Researcher: The target is the ArnR1-like winged helix-turn-helix domain-containing protein from a Desulfurococcaceae archaeon.

Target sequence: MSISTRKARELLSVLGQEFTVSDVVSKAKLSQSTARKYVNELMKKGFIVEKDGKYTVTDKGLFLLEGVSVFGKRVEENYSYIFTSENGSPIPLKVDSIEKLYIAVKYGLVPENIFRLHVERGYLTSWLSSQLGATQLARRLLGVKSLSEAVEVLEEYIDL

Starting binder: MSEKYIDKLKDIYIKYVKSKTPEEKKKYGKKLEKLLKKLFKDLILENREYLEKQGFDFDKYFK

Here is the predicted structure of the unmutated complex.
């Protein structure tokens, strides 16, 4: 049985970006055998790789860690993301957080063509990286073509 | 939105992510869902004029 994304997120949140099996034992409070089992499962799922006797978190694993740290983060109102329509007129929806972005996408508060434009032009992804530190989310969204795909990415990111 | 609401959202989220049992996951998941639904309703009410012009179906979410 493979490790769940939930369990992977839990473990990586405790372990950080670089660790040994000994770190798993001490930081996650696990037996040696259980720690080795989880390390193997994390590798099979592509969340970590082994290098020089240590394990480092891949982009896939960093995506999960980032989601935990970004959730609940807010930017100041003046730095909120504002979608603009095709003619440049602002949509009055102010997005100050990953939660509001998720709601806007999930419930269609921003038209799909506008969402796609803002991803394609790099506006949304630049804001995610610079203001929320959501670099891994920004990278994942670059390939998204629809609101439903964006919802899937966001739900994985914030464990919904 | 108040600072207490935001702190509550982050606090519940961390408990949800770190849940050890299915019962805890369900408990904190329900609390998280409630807070996100409240945020959603606040957001659409704050933007009512715009959303009405776009044909947003408020009745779907307010019964």
């Amino acid at each position: 049985m493979s490790i769940s994304t939930r369990k992977a997120r839990e473990l990586l949140s405790v372990l950080g970006q670089e660790f040994t099996v000994s770190d798993v034992v001490s930081k996650a409070k696990l037996s040696q055998s259980t720690a080795r089992k989880y390390v193997n499962e994390l590798m099979k799922k592509g969340f970590i790789v082994e290098k020089d006797g240590k394990y480092t978190v891949t982009d896939k694993g960093l995506f999960l860690l980032e989601g935990v740290s970004v959730f609940g983060k807010r930017v100041e109102e003046n730095y909120s993301y504002i979608f603009t329509s095709e003619n440049g007129s602002p949509i009055p929806l102010k997005v100050d957080s990953i939660e509001k972005l998720y709601i806007a996408v999930k419930y269609g508060l921003v038209p799909e063509n506008i969402f796609r434009l803002h991803v394609e032009r790099g506006y949304l992804t630049s804001w995610l990286s610079s203001q929320l530190g959501a670099t891994q989310l920004a990278r994942r969204l670059l390939g998204v073509k629809s609101l439903s795909e964006a919802v899937e990415v966001l739900e994985e990111y914030i464990d919904l | 939105m108040s600072e207490k609401y935001i702190d509550k959202l982050k606090d519940i989220y961390i408990k949800y992510v770190k849940s050890k049992t299915p019962e805890e996951k369900k408990k904190y998941g329900k609390k998280l869902e409630k807070l996100l639904k409240k945020l959603f309703k606040d957001l659409i009410l704050e933007n009512r004029e715009y959303l009405e012009k776009q044909g947003f179906d408020f009745d779907k979410y307010f019964k």

Modeller: All structures and binding effects here are computed estimates that only experiments could confirm.

Researcher: What does Met1→Asp do? The binder's first residue only grazes the target's Lys100.

Modeller: It is predicted to be neutral, so the starting design remains the current lead. Asp1 finds no lasting partner. The binder's Lys10 loses its hydrogen bonds to the backbone of target Val68 and Phe71, apparently at little cost.

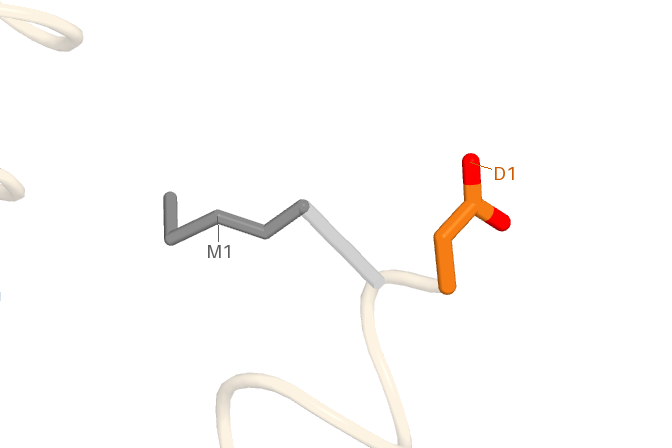
Met1→Asp, with no target residue near enough to draw; close-ups show old side chains in gray, new ones in orange and target residues in blue. Here and below, any dashes link polar atoms that lie close in one sampled model; some don't hold up in repeat predictions, and the text doesn't count them.

Researcher: How about Lys25→Tyr, Ile44→Phe and Asn47→Phe, all in helix 2? Lys25 forms a salt bridge with target Asp159 and lies against the like-charged Arg6. Ile44 touches the target's Leu109, and Asn47 its Leu93.

Modeller: Computed binding goes down sharply, and the binder sits differently. Phe47 now meets target Phe71, Glu99, Tyr102, Ile103 and Ile158, while the other new rings make only glancing contact. The added bulk may not fit the original arrangement, though no single change can be blamed.

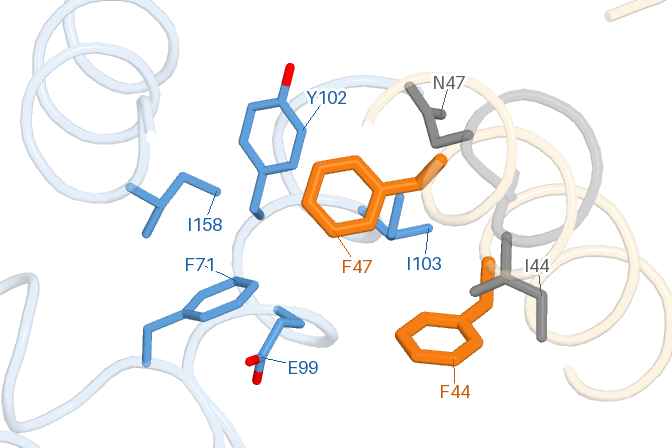
Asn47→Phe and Ile44→Phe, with target Phe71, Glu99, Tyr102, Ile103 and Ile158.

Researcher: What about Ile6→Glu, Tyr16→Phe and Tyr50→Arg? Ile6 rests on target Arg74, Tyr16 touches target Asp159 and hydrogen-bonds to its backbone, and Tyr50 covers the target's Ile91 and Pro92.

Modeller: This mutant ranks far lower, with no reliable placement on the target. Removing the Tyr16 hydroxyl or putting charges at packing positions could each contribute.

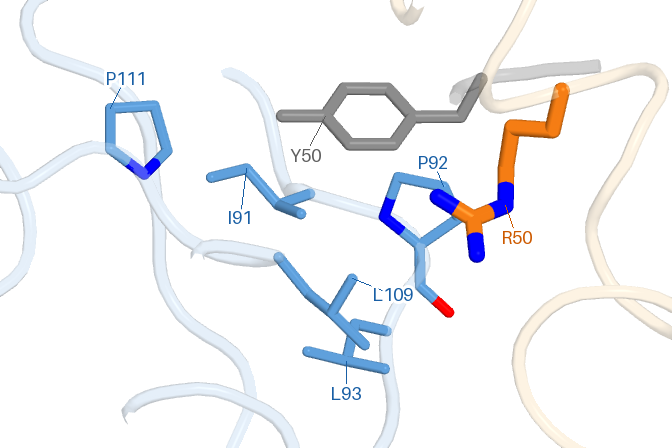
Tyr50→Arg, overlaid near target Ile91, Pro92, Leu93, Leu109 and Pro111.

Researcher: Take Tyr16→His, Val17→Glu and Lys25→Gln. Tyr16 and Lys25 both engage target Asp159, and Val17 leans on the target's Arg9.

Modeller: The set is predicted to be strongly deleterious, and how it would dock is uncertain. Histidine is shorter than tyrosine and glutamine lacks lysine's charge, so the hold on Asp159 may suffer, but the effects cannot be separated.

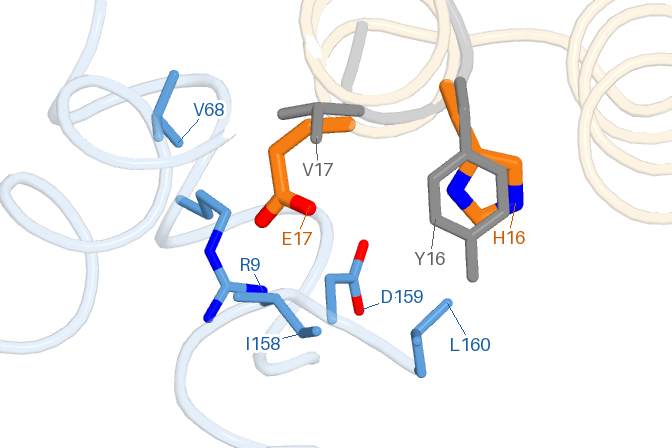
Val17→Glu and Tyr16→His, overlaid near target Arg9, Val68, Ile158, Asp159 and Leu160.

Researcher: And Leu39→Met alone? This helix 2 leucine sits against Glu99, Lys100 and Ile103 on a target helix.

Modeller: The modelled interaction gets weaker. Met39 keeps Glu99 and Ile103 but loses Lys100, and the binder's Leu36 comes away from Glu99. Branched leucine probably fills this spot better than a slender methionine.

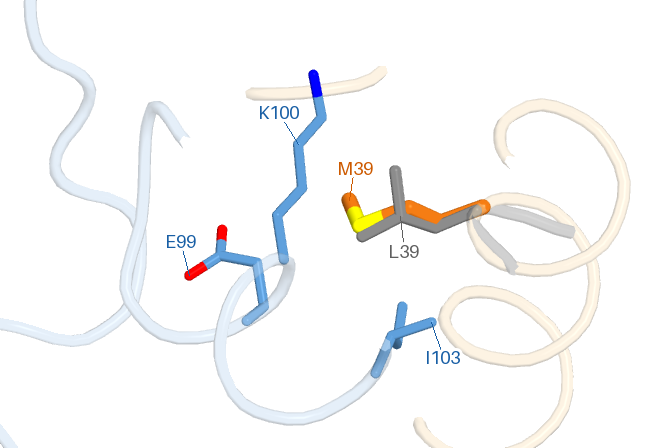
Leu39→Met, with target Glu99, Lys100 and Ile103.

Researcher: Suppose we combine Leu32→Phe, Leu39→Lys and Tyr50→Phe. Leu32 touches target Phe71, Leu39 the helix around Ile103, and Tyr50 the target loop at Ile91 and Pro92.

Modeller: That is expected to hurt badly, and no convincing complex emerges. Lys39 would bring a positive charge beside the target's Lys100 and nonpolar Ile103, a plausible problem, although the other changes may matter too.

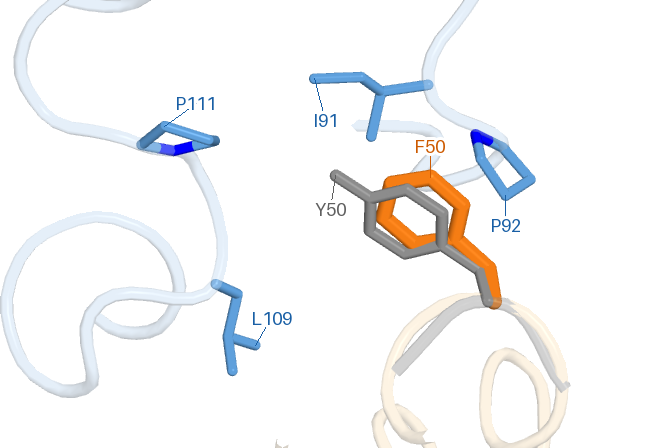
Tyr50→Phe, overlaid near target Ile91, Pro92, Leu109 and Pro111.

Researcher: What happens with Tyr16→Glu, replacing the helix 1 ring that contacts and hydrogen-bonds to target Asp159?

Modeller: Computed binding falls steeply. Glu16 keeps neither interaction and places its negative charge near Asp159. Repulsion probably compounds the loss. Every mutant so far that replaces Tyr16 does poorly, consistent with both ring and hydroxyl being useful.

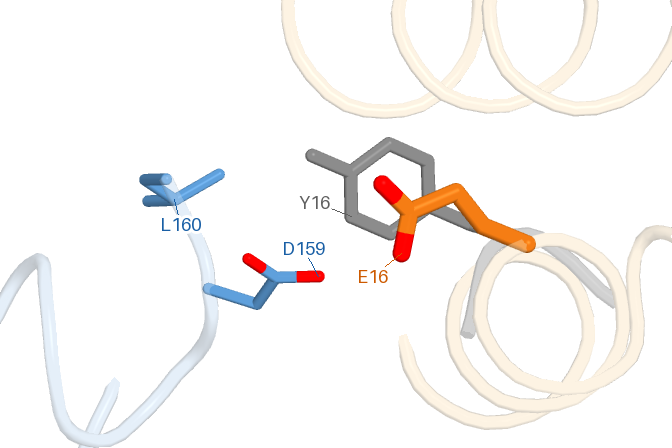
Tyr16→Glu, with target Asp159 and Leu160.

Researcher: Consider Leu9→Tyr, Lys10→Asn and Phe40→Met. On the target, Leu9 contacts Phe71 and Glu99, Lys10 touches Gly72 and bonds to the Val68 and Phe71 backbone, and Phe40 meets Ile103 and Tyr107.

Modeller: The mutant ranks much lower. Tyr9 loses Glu99, Asn10 retains only Gly72, and Met40 keeps the phenylalanine's partners. Salt bridges from binder Lys20 to target Glu10 and from binder Lys25 to Asp159 also disappear. The helix 1 changes may unsettle the fit, but neither is isolated.

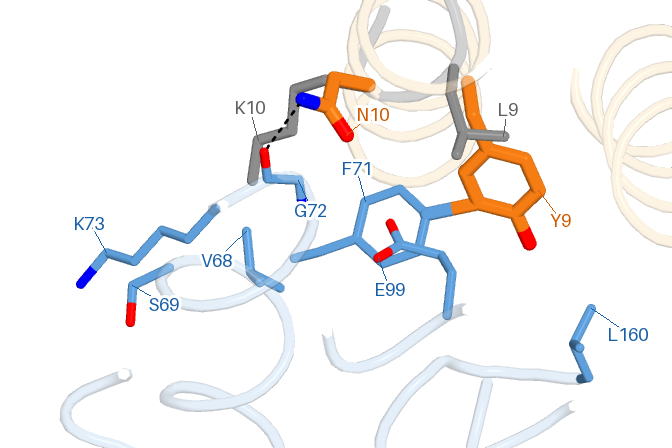
Lys10→Asn and Leu9→Tyr, with target Val68, Phe71, Gly72, Glu99 and nearby residues.

Researcher: What of Asn47→Asp? The asparagine lies against the target's Leu93.

Modeller: It is predicted to be highly deleterious, leaving no trustworthy binding position. Aspartate is almost the same size, so the likely trouble is a charge beside a nonpolar residue, or the loss of the amide's hydrogen-bond donor.

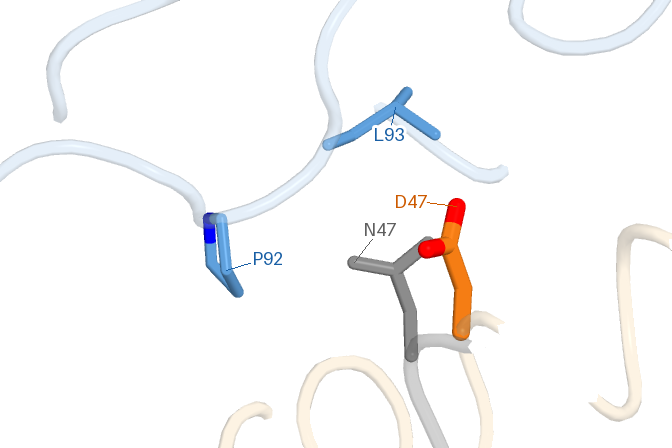
Asn47→Asp, overlaid near target Pro92 and Leu93.

Researcher: And Leu51→Met, where helix 2 rests on target Leu109?

Modeller: The modelled interaction gets much weaker. Met51 still touches Leu109. Far away, the binder's Lys10 loses its backbone bonds and its Lys20 loses the salt bridge to target Glu10. Leucine's shape may help seat the binder, but the contacts don't explain so large a drop.

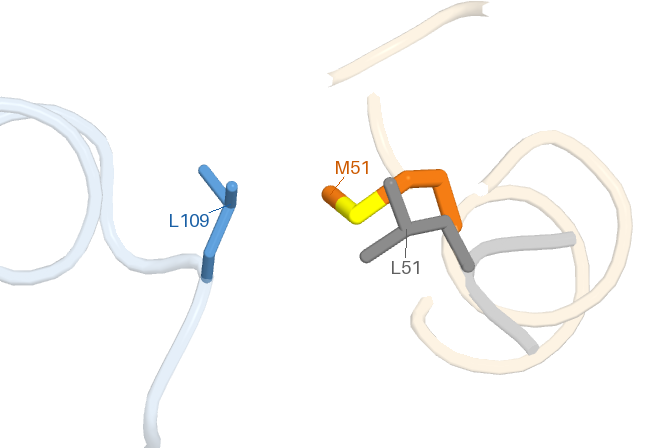
Leu51→Met, with target Leu109.

Researcher: How does Tyr13→Arg fare? This helix 1 tyrosine nestles against target Val68, Phe71 and Ile158, and hydrogen-bonds to the Ile158 backbone.

Modeller: It is expected to hurt greatly. Arg13 keeps Phe71 and the hydrogen bond, but loses the packing on Val68 and Ile158 and approaches the target's positive Arg9. The binder's Tyr16 and Lys10 also lose hydrogen bonds, and a new salt bridge from binder Asp7 to target Arg74 doesn't compensate. This nonpolar patch seems to need the ring.

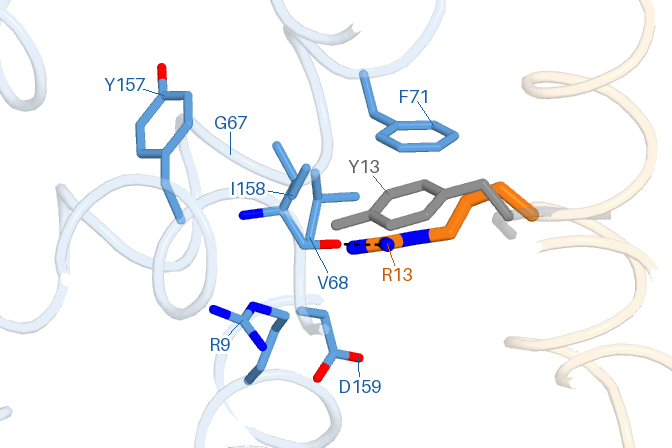
Tyr13→Arg, with target Arg9, Val68, Phe71, Ile158 and nearby residues.

Researcher: What about Leu43→Val? In helix 2, Leu43 contacts the target's Lys100 and Ile103.

Modeller: It ranks about level, and the current lead stays. The shorter Val43 keeps only Lys100, while binder Leu36 picks up target Leu160. The position appears to tolerate a smaller nonpolar side chain.

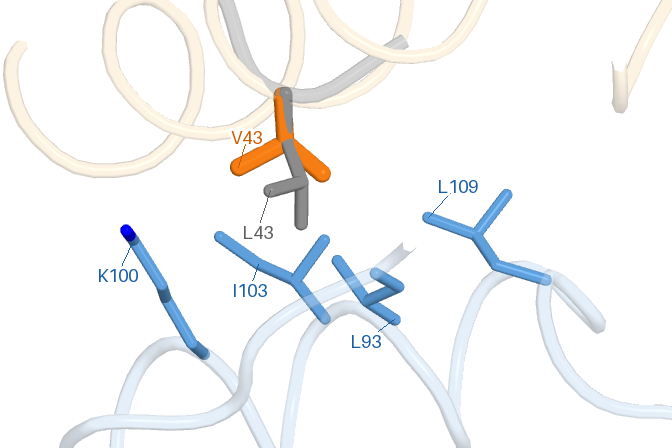
Leu43→Val, with target Leu93, Lys100, Ile103 and Leu109.

Researcher: Take Ile14→Lys, Leu32→Gln and Tyr50→Arg together. Ile14 just brushes target Val68, Leu32 meets Phe71, and Tyr50 lies over Ile91 and Pro92.

Modeller: Computed binding drops a long way, and the docking is unresolved. Each change puts a polar or charged group against nonpolar target surface, which probably costs packing. Their individual shares are unknown.

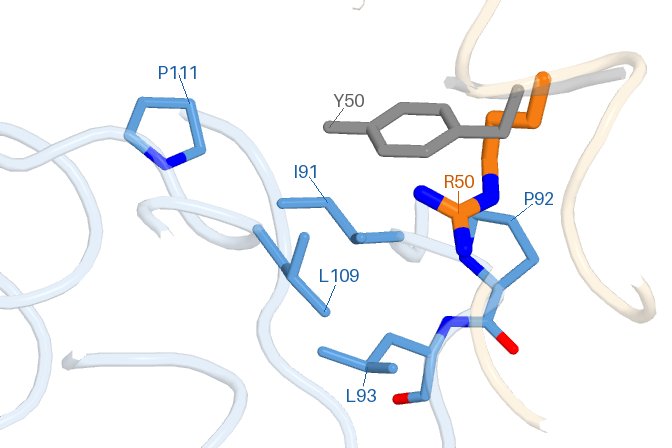
Tyr50→Arg, overlaid near target Ile91, Pro92, Leu93, Leu109 and Pro111.

Researcher: What does Lys25→Arg do? The lysine pairs with target Asp159 while lying against the target's positive Arg6.

Modeller: It is predicted to be beneficial, and this mutant becomes the current lead. Arg25 has the same partners, including the nearby like charge. Its flat guanidinium group may stack better on Arg6 while still reaching Asp159, though the contacts alone don't show why it wins. Binder Lys10 loses its bond to Val68, and Leu36 leaves Glu99.

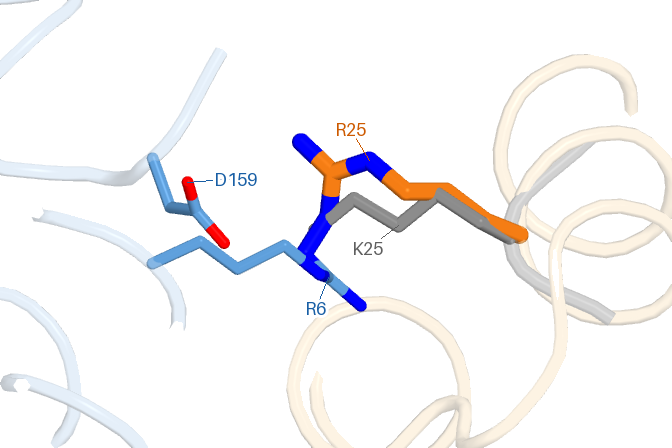
Lys25→Arg, with target Arg6 and Asp159.

Researcher: On that background, what about Ile6→Met, Phe40→Met and Leu43→Met? Ile6 touches target Arg74, and Phe40 touches Ile103 and Tyr107. Leu43 now contacts the target's Leu93, Lys100 and Leu109.

Modeller: The modelled interaction gets stronger, so all three carry forward into the current lead. Met6 adds target Glu99, Met40 keeps the same partners, and Met43 trades Leu93 for Ile103. Binder Asp7 gains a salt bridge to Arg74, while Arg25 loses its bridge to Asp159. Flexible nonpolar chains may settle more closely here, but the credit belongs to the set, and Met40 also appeared in a much poorer mutant.

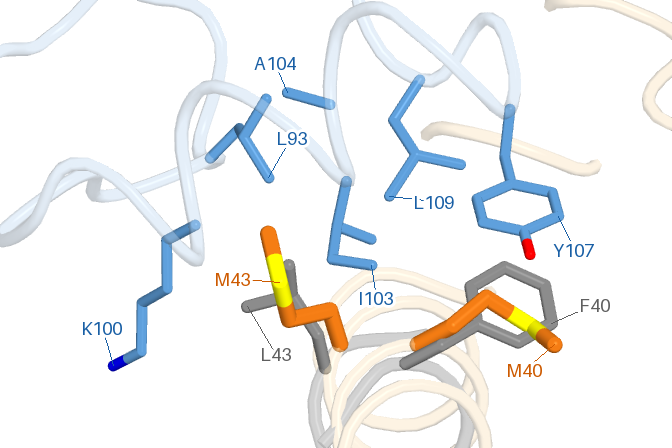
Leu43→Met and Phe40→Met, with target Leu93, Lys100, Ile103, Ala104, Tyr107 and Leu109.

Researcher: And Leu36→Tyr? In the current lead, this helix 2 leucine only skims target Ile103 and Leu160.

Modeller: It ranks far lower. Tyr36 reaches target Phe71, Glu99, Tyr102, Ile103 and Leu160, but binder Tyr13 loses Val68, Leu39 loses Glu99, and Tyr16's backbone loses a hydrogen bond to target Arg6. The large ring may wedge the surfaces apart, gaining contacts at its neighbours' expense.

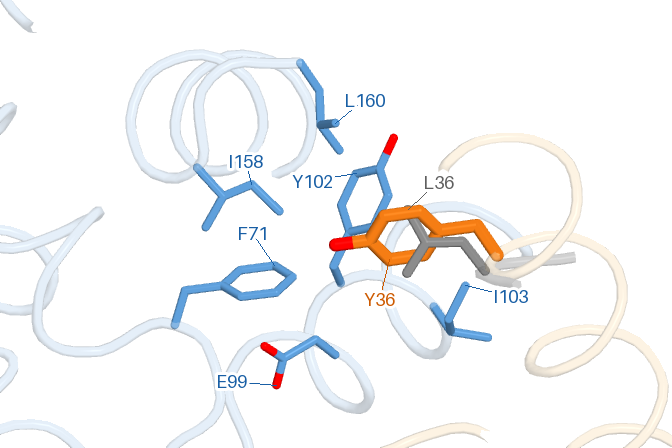
Leu36→Tyr, with target Phe71, Glu99, Tyr102, Ile103, Ile158 and Leu160.

Researcher: What about Met40→Tyr, at the position facing target Ile103 and Tyr107?

Modeller: Computed binding goes down markedly. Tyr40 keeps both partners, binder Arg25 regains Asp159, and binder Ser19 bonds to target Arg6 through its backbone. However, the binder's Asn47 loses a hydrogen bond to the target's Leu93 backbone. Phenylalanine was accommodated here earlier, so the hydroxyl, or a stiff ring beside Met43, may be the difficulty.

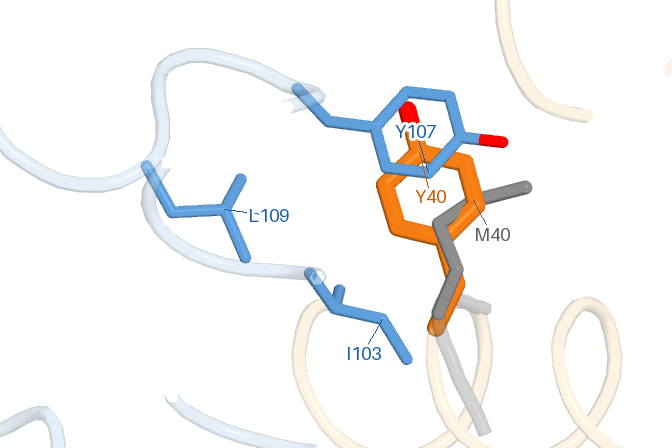
Met40→Tyr, with target Ile103, Tyr107 and Leu109.

Researcher: Which design comes out best overall?

Modeller: The one carrying Ile6→Met, Lys25→Arg, Phe40→Met and Leu43→Met. It ranks higher than the start, and its interface is predicted with confidence.

Final binder: MSEKYMDKLKDIYIKYVKSKTPEERKKYGKKLEKLLKKLMKDMILENREYLEKQGFDFDKYFK

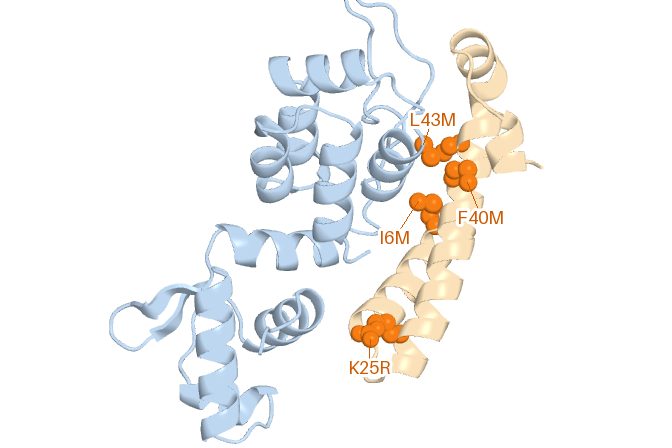
The final complex, with the target in pale blue, the binder in pale orange and side chains that differ from the start as orange spheres.

Researcher: So what does this target want from a binder?

Modeller: The predictions favor broad nonpolar packing, supported by hydrogen bonds to the target's backbone. In binder helix 1, they favor Tyr13 against target Val68, Phe71 and Ile158, and Tyr16 at Asp159. In helix 2, they favor Leu39 against the target helix around Ile103, neutral Asn47 at Leu93, and Leu51 on Leu109. Arginine is preferred to lysine at binder position 25, and methionines at 6, 40 and 43 are favored as a group. Binder Leu9 on Phe71, Ile44 on Leu109 and Tyr50 over Ile91 and Pro92 look worth keeping, though they were never changed alone.

They disfavor acidic side chains at binder positions 16 and 47, arginine at 13, tyrosine at 36 or 40, and methionine at 39 or 51. Extra contacts do not guarantee better predicted binding when neighbouring residues lose theirs.